Mutating an antibody Fv against a DUF5605 domain-containing protein

The starting design is a 236-residue antibody Fv that sits against strands and loops in the C-terminal half of the target sequence, which comes from an Actinomycetes DUF5605 domain-containing protein. All structures and binding changes here are computed, and none has been confirmed by measurement.

Target: MPDGRIDPLPSDWDAPWGGSGGVQLVYFGFNRPRFRTIVRDPADEWIVDVVDTWGMTVTRVPGVFSGSFRVELPARQFMAIRLTKVLS

Starting design: VH: EVQLVESGGGVVQPGGSLRLSCAASGFTFSDYHMHWVRQAPGKGLEWVSVILMGSGRTYYADSVKGRFSISRDDSKNSLYLQMNSLRTEDTALYYCAKAKKYKDSSGSVNIYVMDVWGQGTTVTVSS VL: QSVLTQPPSASGTPGQRVTISCSGSSSNIGSYPVNWYQQLPGTAPKLLIYSNNKRPSGVPDRFSGSKSGTSASLAISGLQSEDEADYYCAADSEPFITVFGGGTKLTVL

Folding the sequences together gives this model.
């Protein structure tokens, strides 16, 4: 069974990440997360994409997100979350 | 009382240009995303464009992309639609609309709905 | 063709209950809340229902909305002659991008 919970904020994580121009990407490597909780300044708004780097797909998570939000993941290796800031 | 008043409609030949305005009052204009929606004679509603508060990020319907440009001037409480390369199928009543924000049950998803509309301004594109 | 599918017309008699359907896909109604607009003849659209089933202040409780899967429904109970109007469903299909149904002309007989 994959670990059911991988918690920390991207700023608190050991996970590789990078960002430029209001876009952030967090890559989970060999982990198989079922979800990640993202915490950002509540004044900012984000579009969220789940990236399957192995399958080469990008899936939009419906909605515009702020503050603390949970992103569901398919419990597979080589997944990433892409955050795109749309309001600051 | 929230009010939106559109103006700038008229008759123009295909290939022509027109600039629509929407004057807002009764609310803090800079706090709201603003939309244009159109309605061809005898037809249904068609979303045209939105401009976001703050960032000023814009989105367009595919049918107008590259021809129409939405803008806002928060100091004048005004929304604009620059329409270039007009076609006969652009003939419609053009409404501006204000988007209200609310949160979903989780509290982390922001959702927007067009809650107040103006009365519209008519654009006719005809030879 | 409108992105969301509505019947072009509906009818009922005063006092009856009428429903108007709205069909979409997983990318719009399946992912985003549904709103309904009423357009009385010669007037601008007015927000009637938002967030699938919520009424703005001033909208009578005889108007109700529901959503199941990729479909939504507007119900009008206790039908009155002033309910004669065009009704549009709407939902986002992407953040900030709204799609509409084709509209339903409701006739009160």
């Amino acid at each position: 069974m994959p670990d059911g919970r991988i918690d920390p904020l991207p700023s608190d994580w050991d996970a590789p990440w990078g960002g430029s121009g209001g876009v952030q990407l967090v890559y989970f490597g060999f982990n198989r997360p079922r979800f990640r909780t993202i915490v950002r300044d509540p004044a900012d708004e984000w579009i969220v994409d789940v990236v399957d780097t192995w399958g080469m797909t990008v899936t939009r998570v419906p909605g515009v997100f702020s503050g603390s939000f949970r992103v569901e993941l398919p419990a597979r290796q080589f997944m990433a979350i892409r955050l795109t800031k749309v309001l600051s | 009382e929230v009010q939106l008043v559109e103006s700038g409609g008229g008759v123009v030949q295909p290939g022509g240009s027109l600039r629509l305005s929407c004057a807002a009052s009764g609310f803090t204009f800079s706090d709201y995303h603003m939309h244009w929606v159109r309605q061809a004679p005898g037809k249904g509603l068609e979303w045209v464009s939105v401009i976001l508060m703050g960032s000023g990020r814009t989105y367009y319907a595919d049918s107008v992309k590259g021809r129409f440009s939405i803008s806002r001037d928060d100091s004048k409480n005004s929304l604009y639609l620059q329409m270039n390369s007009l076609r006969t199928e652009d003939t419609a009543l053009y409404y501006c609309a204000k988007a209200k924000k609310y949160k979903d049950s989780s509290g982390s998803v922001n959702i927007y709905v067009m809650d107040v509309w103006g009365q519209g301004t008519t654009v006719t594109v005809s030879s | 063709q409108s992105v969301l599918t509505q019947p072009p017309s509906a009818s009922g008699t005063p006092g009856q209950r009428v429903t108007i359907s709205c069909s979409g896909s997983s990318s719009n109604i399946g992912s985003y809340p549904v709103n309904w607009y009423q357009q009385l003849p010669g007037t601008a659209p007015k927000l009637l229902i938002y967030s699938n089933n919520k009424r703005p202040s001033g909208v009578p409780d005889r108007f109700s909305g529901s959503k199941s899967g990729t479909s939504a429904s507007l119900a009008i109970s206790g039908l009155q002659s002033e309910d004669e109007a065009d009704y549009y469903c709407a939902a986002d299909s992407e953040p900030f991008i709204t799609v509409f149904g084709g509209g339903t002309k409701l006739t009160v007989l």

Numbering is sequential along each chain. Heavy-chain CDR3 lies along a target loop, with Ser108 and Asn110 making backbone hydrogen bonds to target Ser66 and Val64, while heavy-chain Tyr112 hydrogen bonds to target Glu45. Heavy-chain CDR2 meets target Lys85 to Leu87, and the light chain covers target Ile47, Arg60, Pro62, Val64 and Val86.

Here's my read on light-chain tyrosine 32 to valine with light-chain phenylalanine 96 to leucine: a large predicted loss in affinity against the starting design. Originally Tyr32 rests on target Pro62, and Phe96 on target Val64 and Val86. The mutant has no reliable bound arrangement. Smaller aliphatic side chains may cover these nonpolar patches less well than rings, though neither mutation can be blamed individually.

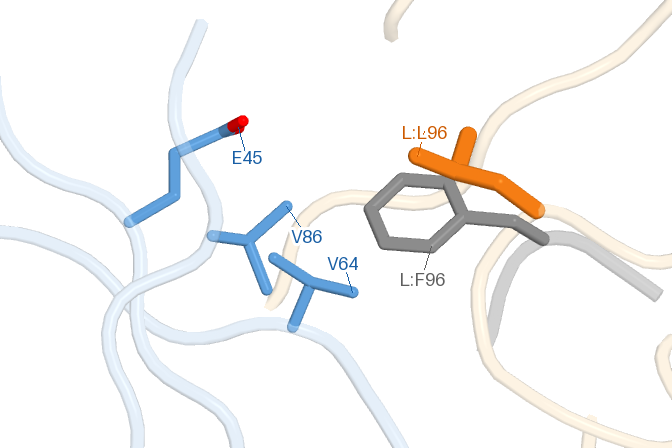
Light-chain phenylalanine 96 to leucine, with the old side chain gray, the new one orange, and target Glu45, Val64 and Val86 blue. Only one of the repeated predictions is pictured each time, with dashes for its possible hydrogen bonds; the text goes by what most predictions agree on, which may be fewer bonds.

With heavy-chain methionine 53 to arginine and heavy-chain glycine 54 to serine, binding is expected to increase over the starting design. Arg53 lies against target Leu87 as methionine did, and position 54 still only grazes it. The new contacts are elsewhere: heavy-chain Leu52 reaches target Leu87, and heavy-chain Lys101 forms a salt bridge with target Glu45. The pair may help indirectly by settling the loops, and both mutations carry forward.

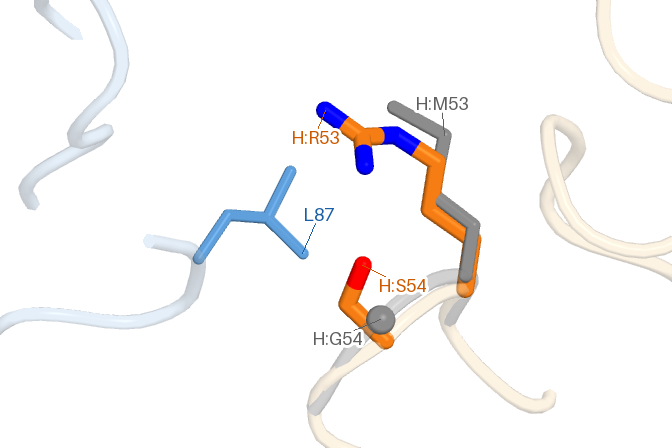
Heavy-chain methionine 53 to arginine and glycine 54 to serine, beside target Leu87.

Per the model, heavy-chain tyrosine 112 to tryptophan lowers affinity sharply compared with the best design so far. Tryptophan still hydrogen bonds to target Glu45, but heavy-chain Leu52 leaves target Leu87, and target Val86 loses both its backbone hydrogen bond with heavy-chain Ser55 and its packing with heavy-chain Arg57. I infer that the larger ring disturbs how CDR2 seats. Tyrosine stays.

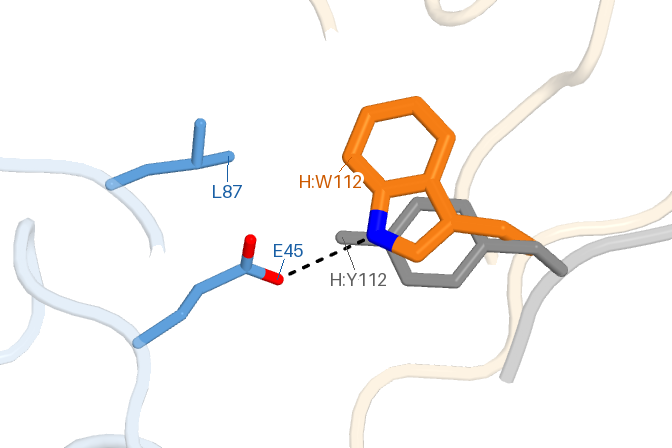
Heavy-chain tyrosine 112 to tryptophan, with target Glu45 and Leu87.

Grafting heavy-chain serine 108 to alanine and light-chain serine 31 to methionine onto the best design so far is predicted to loosen its grip greatly. Ser108 pairs with the backbone of target Ser66 and sits against target Phe69, while Ser31 touches target Pro62. The mutant cannot be placed with confidence. Alanine could in principle make the same backbone bond, so the contacts leave the cause open.

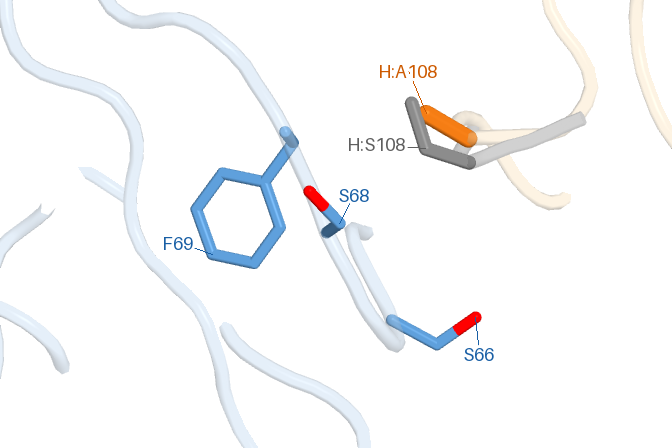
Heavy-chain serine 108 to alanine, near target Ser66, Ser68 and Phe69.

My read on heavy-chain isoleucine 111 to tryptophan is a predicted gain in affinity. Isoleucine has no consistent contact, whereas tryptophan lies against target Gly63. Glycine leaves its backbone exposed, which plausibly suits a broad, flat ring. Heavy-chain Tyr112 also picks up target Val64, although heavy-chain Asn110 loses its hydrogen bond to target Glu45. Trp111 joins the best design so far.

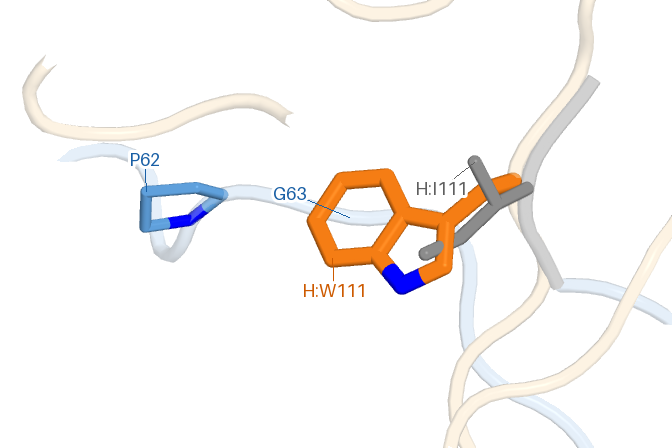
Heavy-chain isoleucine 111 to tryptophan, with target Pro62 and Gly63.

Once light-chain serine 31 goes to lysine, binding is expected to decrease relative to the best design so far. Both residues touch target Pro62, so the contacts don't explain the drop. A positive charge might be unwelcome near a stretch carrying target Arg60, but that is a guess. Serine stays.

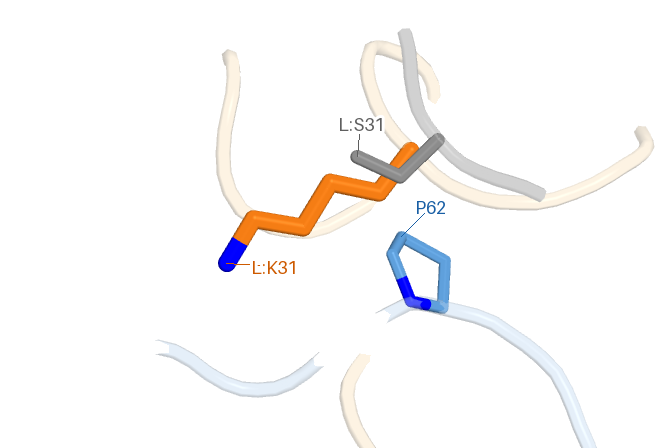
Light-chain serine 31 to lysine, beside target Pro62.

Per the model, heavy-chain valine 109 to threonine probably does not alter affinity. Valine contacts target Gly63 and Phe65, and the similarly shaped but more polar threonine keeps only Phe65. Target Leu87 trades heavy-chain His33 for heavy-chain Ser55, and heavy-chain Asn110 stops leaning on target Glu45. Keeping the contact with the target's aromatic ring may be enough to break even. The mutation is not kept.

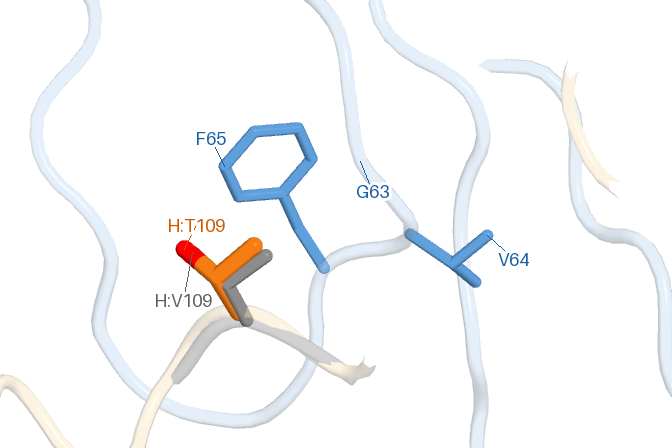
Heavy-chain valine 109 to threonine, with target Gly63, Val64 and Phe65.

Putting light-chain serine 31 to alanine into the best design so far leaves its predicted grip about unchanged. Alanine meets target Pro62 just as serine does, which suggests that the hydroxyl contributes little. With nothing gained, serine remains.

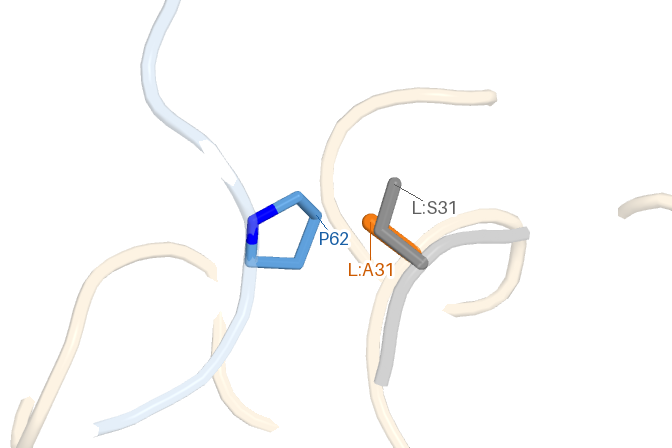
Light-chain serine 31 to alanine, next to target Pro62.

Here's my read on heavy-chain histidine 33 to glutamine plus light-chain tyrosine 32 to serine: a loss in predicted affinity. His33 lies against target Leu87 and Tyr32 against target Pro62, and neither replacement holds a lasting contact. Heavy-chain Asn110 also loses its packing with target Glu45. Swapping rings for polar, ringless side chains likely gives up useful surface contact, though I can't divide the cost between them. Both rings stay.

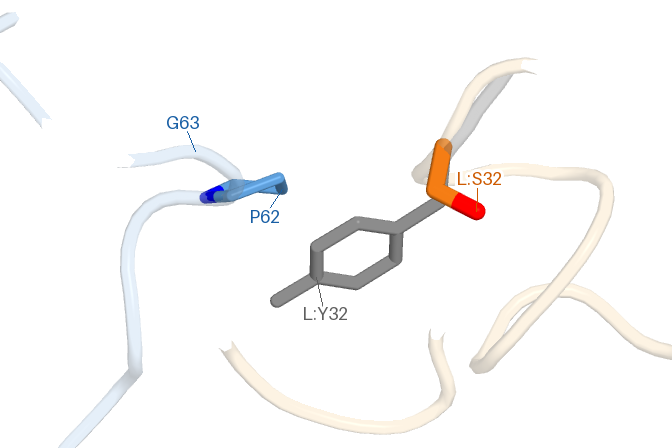
Light-chain tyrosine 32 to serine, with target Pro62 and Gly63.

With heavy-chain glycine 107 to asparagine, binding is expected to stay level with the best design so far. Glycine only brushes target Ser66, and asparagine finds no regular partner. This position seems to be at the fringe of the interface, with little to win or lose, and glycine is retained.

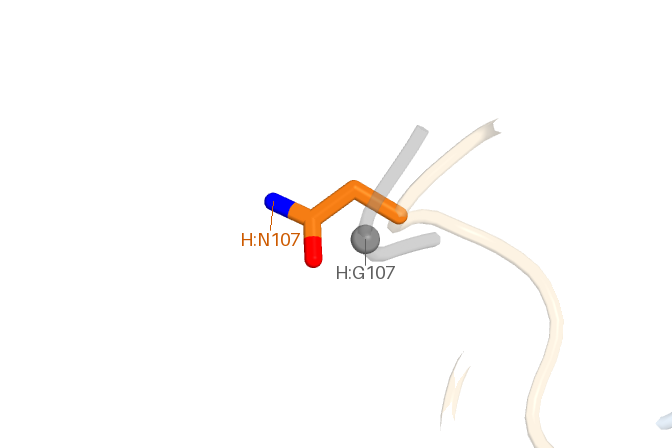
Heavy-chain glycine 107 to asparagine, with no target residue near enough to draw.

Per the model, heavy-chain valine 109 to leucine together with light-chain proline 95 to glutamate boosts affinity. Leu109 keeps valine's contacts with target Gly63 and Phe65. Pro95 at this stage touches only target Ile47, whereas Glu95 lies against target Ile47, Arg60, Gly63 and Val64, forming a salt bridge with that arginine and a hydrogen bond to the glycine's backbone. Heavy-chain Lys103 loses its hydrogen bond to target Ser66.

Glutamate looks well matched, with methylenes for the nonpolar surface and a carboxylate for the arginine. Still, this mutant cannot separate its contribution from leucine's. Both enter the best design so far.

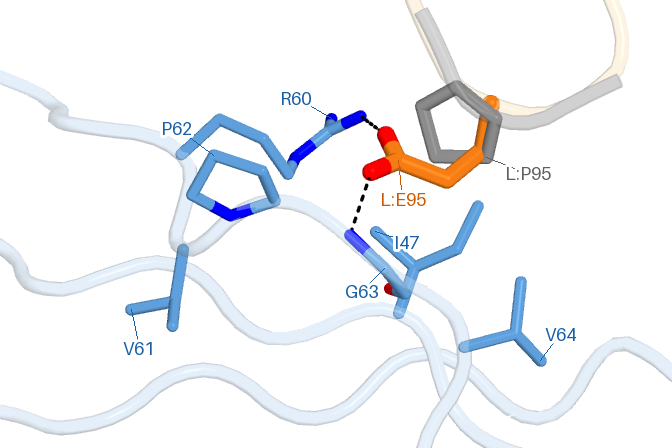
Light-chain proline 95 to glutamate, with target Ile47 and Arg60 through Val64.

Grafting light-chain glutamate 95 to tyrosine onto that design greatly loosens its modelled grip. Tyrosine touches only target Arg60, without the salt bridge or backbone hydrogen bond. Light-chain Glu94 gains packing with the same arginine, but heavy-chain Ser108 comes off target Phe69. A bulky neutral ring apparently cannot stand in for the carboxylate, so Glu95 stays.

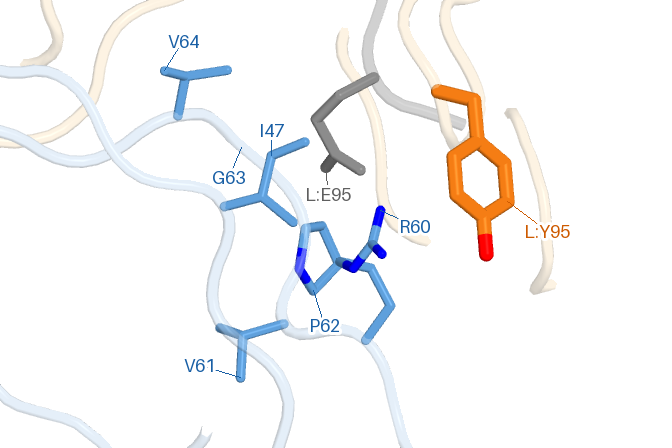
Light-chain glutamate 95 to tyrosine, with target Ile47 and Arg60 through Val64.

My read on heavy-chain asparagine 110 to methionine is a large predicted loss in affinity. Asn110 nestles against target Val64, bonds to its backbone through both main chain and side chain, and hydrogen bonds to target Ser66. In the mutant the Fv shifts, and Met110 pairs with the backbone of target Val39 and touches target Arg40. Heavy-chain Arg53 leaves target Leu87, and heavy-chain Ser55 and Arg57 lose their bonds to the target backbone. The amide probably helps hold CDR3 in register, a job methionine is poorly equipped for.

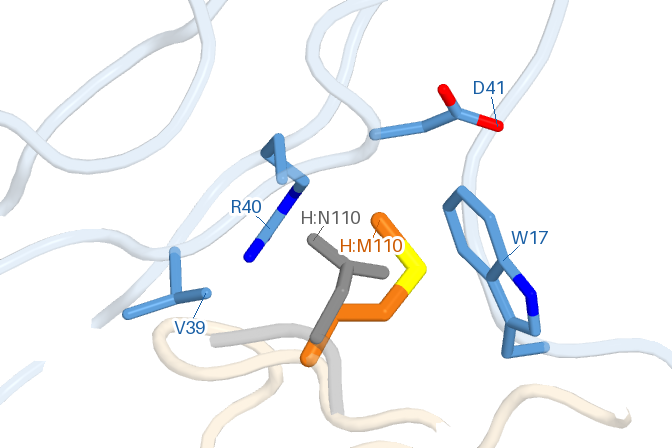
Heavy-chain asparagine 110 to methionine, with the old binder laid onto the new pose near target Trp17, Val39, Arg40 and Asp41.

Once heavy-chain leucine 109 goes to aspartate and heavy-chain tyrosine 112 to lysine, binding is expected to fall far below the best design so far. Leu109 covers target Gly63 and Phe65, while Tyr112 bonds to target Glu45 and rests on target Val64. No dependable complex emerges for the mutant. Charged groups are costly to bury against nonpolar surface, and either mutation could be responsible.

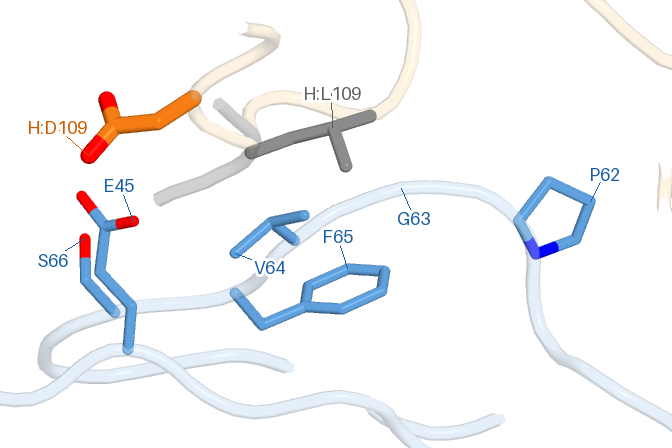
Heavy-chain leucine 109 to aspartate, laid onto the earlier design's pose, with target Glu45 and Pro62 through Ser66.

Per the model, heavy-chain tryptophan 111 to tyrosine with light-chain serine 31 to tryptophan makes no real difference to affinity. Trp111 by now spans target Pro62 and Gly63, while Tyr111 has no stable contact. Trp31 touches target Pro62 as serine did. Heavy-chain Lys103 regains its bond to target Ser66, and heavy-chain Tyr112 loses target Val64. Gains may offset losses here, so this doesn't show that either mutation is neutral alone. Neither is kept.

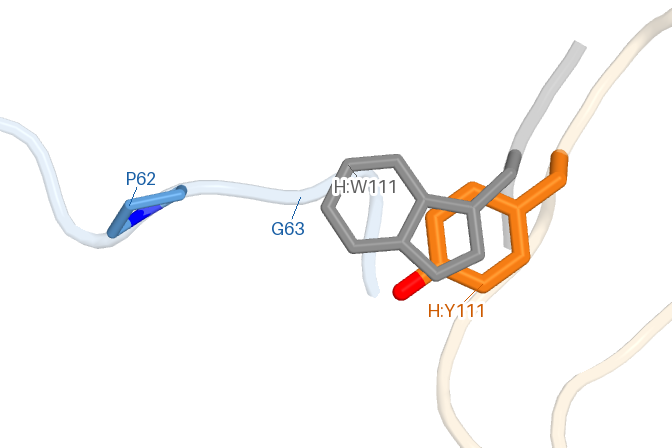
Heavy-chain tryptophan 111 to tyrosine, beside target Pro62 and Gly63.

Adding heavy-chain serine 108 to threonine to the best design so far is predicted to weaken its grip severely. Serine pairs with the backbone of target Ser66 right beside target Phe69, and the threonine mutant has no trustworthy placement. Since threonine adds only a methyl group, I suspect this spot is very sensitive to side-chain shape or local backbone geometry.

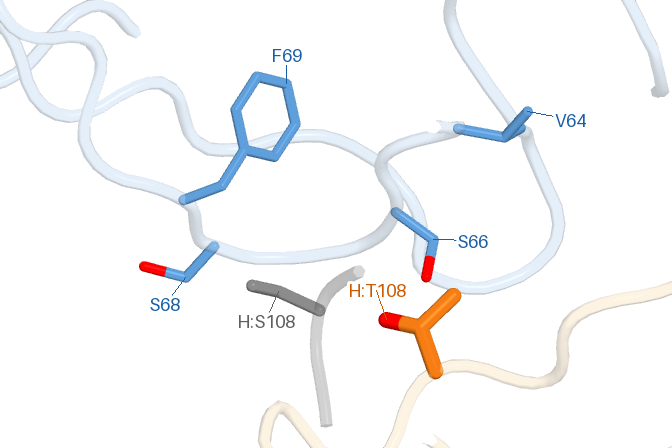
Heavy-chain serine 108 to threonine, laid onto the earlier design's pose, with target Val64, Ser66, Ser68 and Phe69.

Here's my read on heavy-chain serine 108 to phenylalanine with light-chain phenylalanine 96 to glutamate: a large loss in computed affinity. Ser108 normally meets target Ser66 and Phe69, and Phe96 covers target Val64 and Val86, but how the mutant would sit is uncertain. The new ring may crowd the backbone pairing, and a carboxylate is a poor partner for valines. The effects can't be separated, and both mutations are dropped.

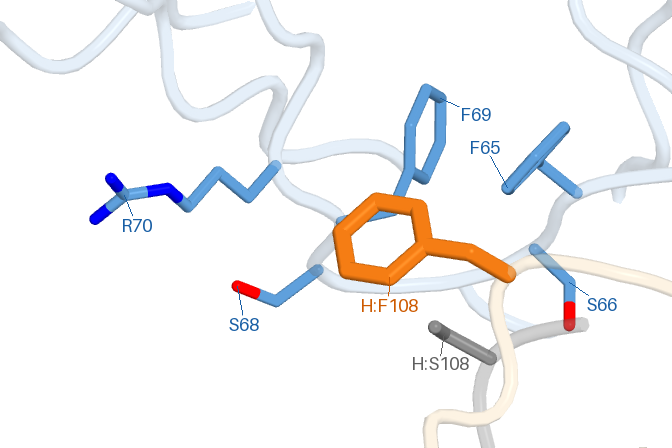
Heavy-chain serine 108 to phenylalanine, laid onto the earlier design's pose, with target Phe65, Ser66, Ser68, Phe69 and Arg70.

With heavy-chain tyrosine 112 to leucine, binding is expected to drop steeply relative to the best design so far. Tyrosine offers a hydroxyl to target Glu45 and a ring to target Val64, and the leucine mutant yields no convincing complex. Given that tryptophan keeps the hydrogen bond and also fares badly, the position seems to need both tyrosine's polar tip and its shape.

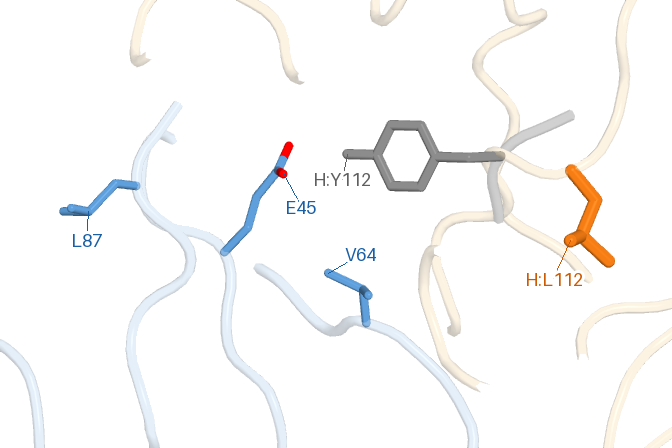
Heavy-chain tyrosine 112 to leucine, with target Glu45, Val64 and Leu87.

The best design overall carries heavy-chain Arg53, Ser54, Leu109 and Trp111 plus light-chain Glu95. It is predicted to bind far better than the starting design, and its interface is modelled with confidence.

Final design: VH: EVQLVESGGGVVQPGGSLRLSCAASGFTFSDYHMHWVRQAPGKGLEWVSVILRSSGRTYYADSVKGRFSISRDDSKNSLYLQMNSLRTEDTALYYCAKAKKYKDSSGSLNWYVMDVWGQGTTVTVSS VL: QSVLTQPPSASGTPGQRVTISCSGSSSNIGSYPVNWYQQLPGTAPKLLIYSNNKRPSGVPDRFSGSKSGTSASLAISGLQSEDEADYYCAADSEEFITVFGGGTKLTVL

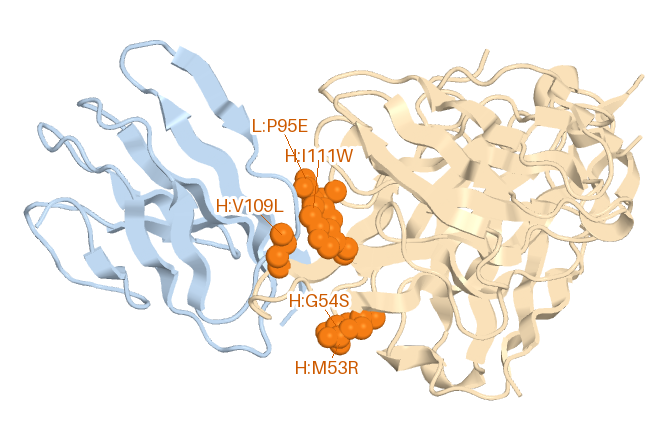
The whole final complex, with the target pale blue, the binder pale orange and the side chains that differ from the start as orange spheres.

For this target, the predictions favor a heavy-chain CDR3 that pairs with the backbone of target Val64 and Ser66, using serine at heavy-chain 108 and asparagine at 110. Around that core they favor a medium-sized, uncharged residue at heavy-chain 109 against target Phe65, and tryptophan over isoleucine at heavy-chain 111 against target Pro62 and Gly63. Target Glu45 is served by heavy-chain Tyr112 and Lys101, while heavy-chain His33, Arg53, Ser55 and Arg57 hold target Lys85 to Leu87.

On the light chain, they favor glutamate at 95 facing target Arg60, and aromatic rings at 32 and 96 over the target's proline and valines, although those rings are tested only in double mutants. Heavy-chain 107 and light-chain 31 look more forgiving, apart from lysine at the latter. The predictions argue against extra bulk at heavy-chain 108, removing the amide at heavy-chain 110, replacing heavy-chain Tyr112 or trading light-chain Glu95 for tyrosine, and, less directly, against acidic residues at heavy-chain 109 or light-chain 96.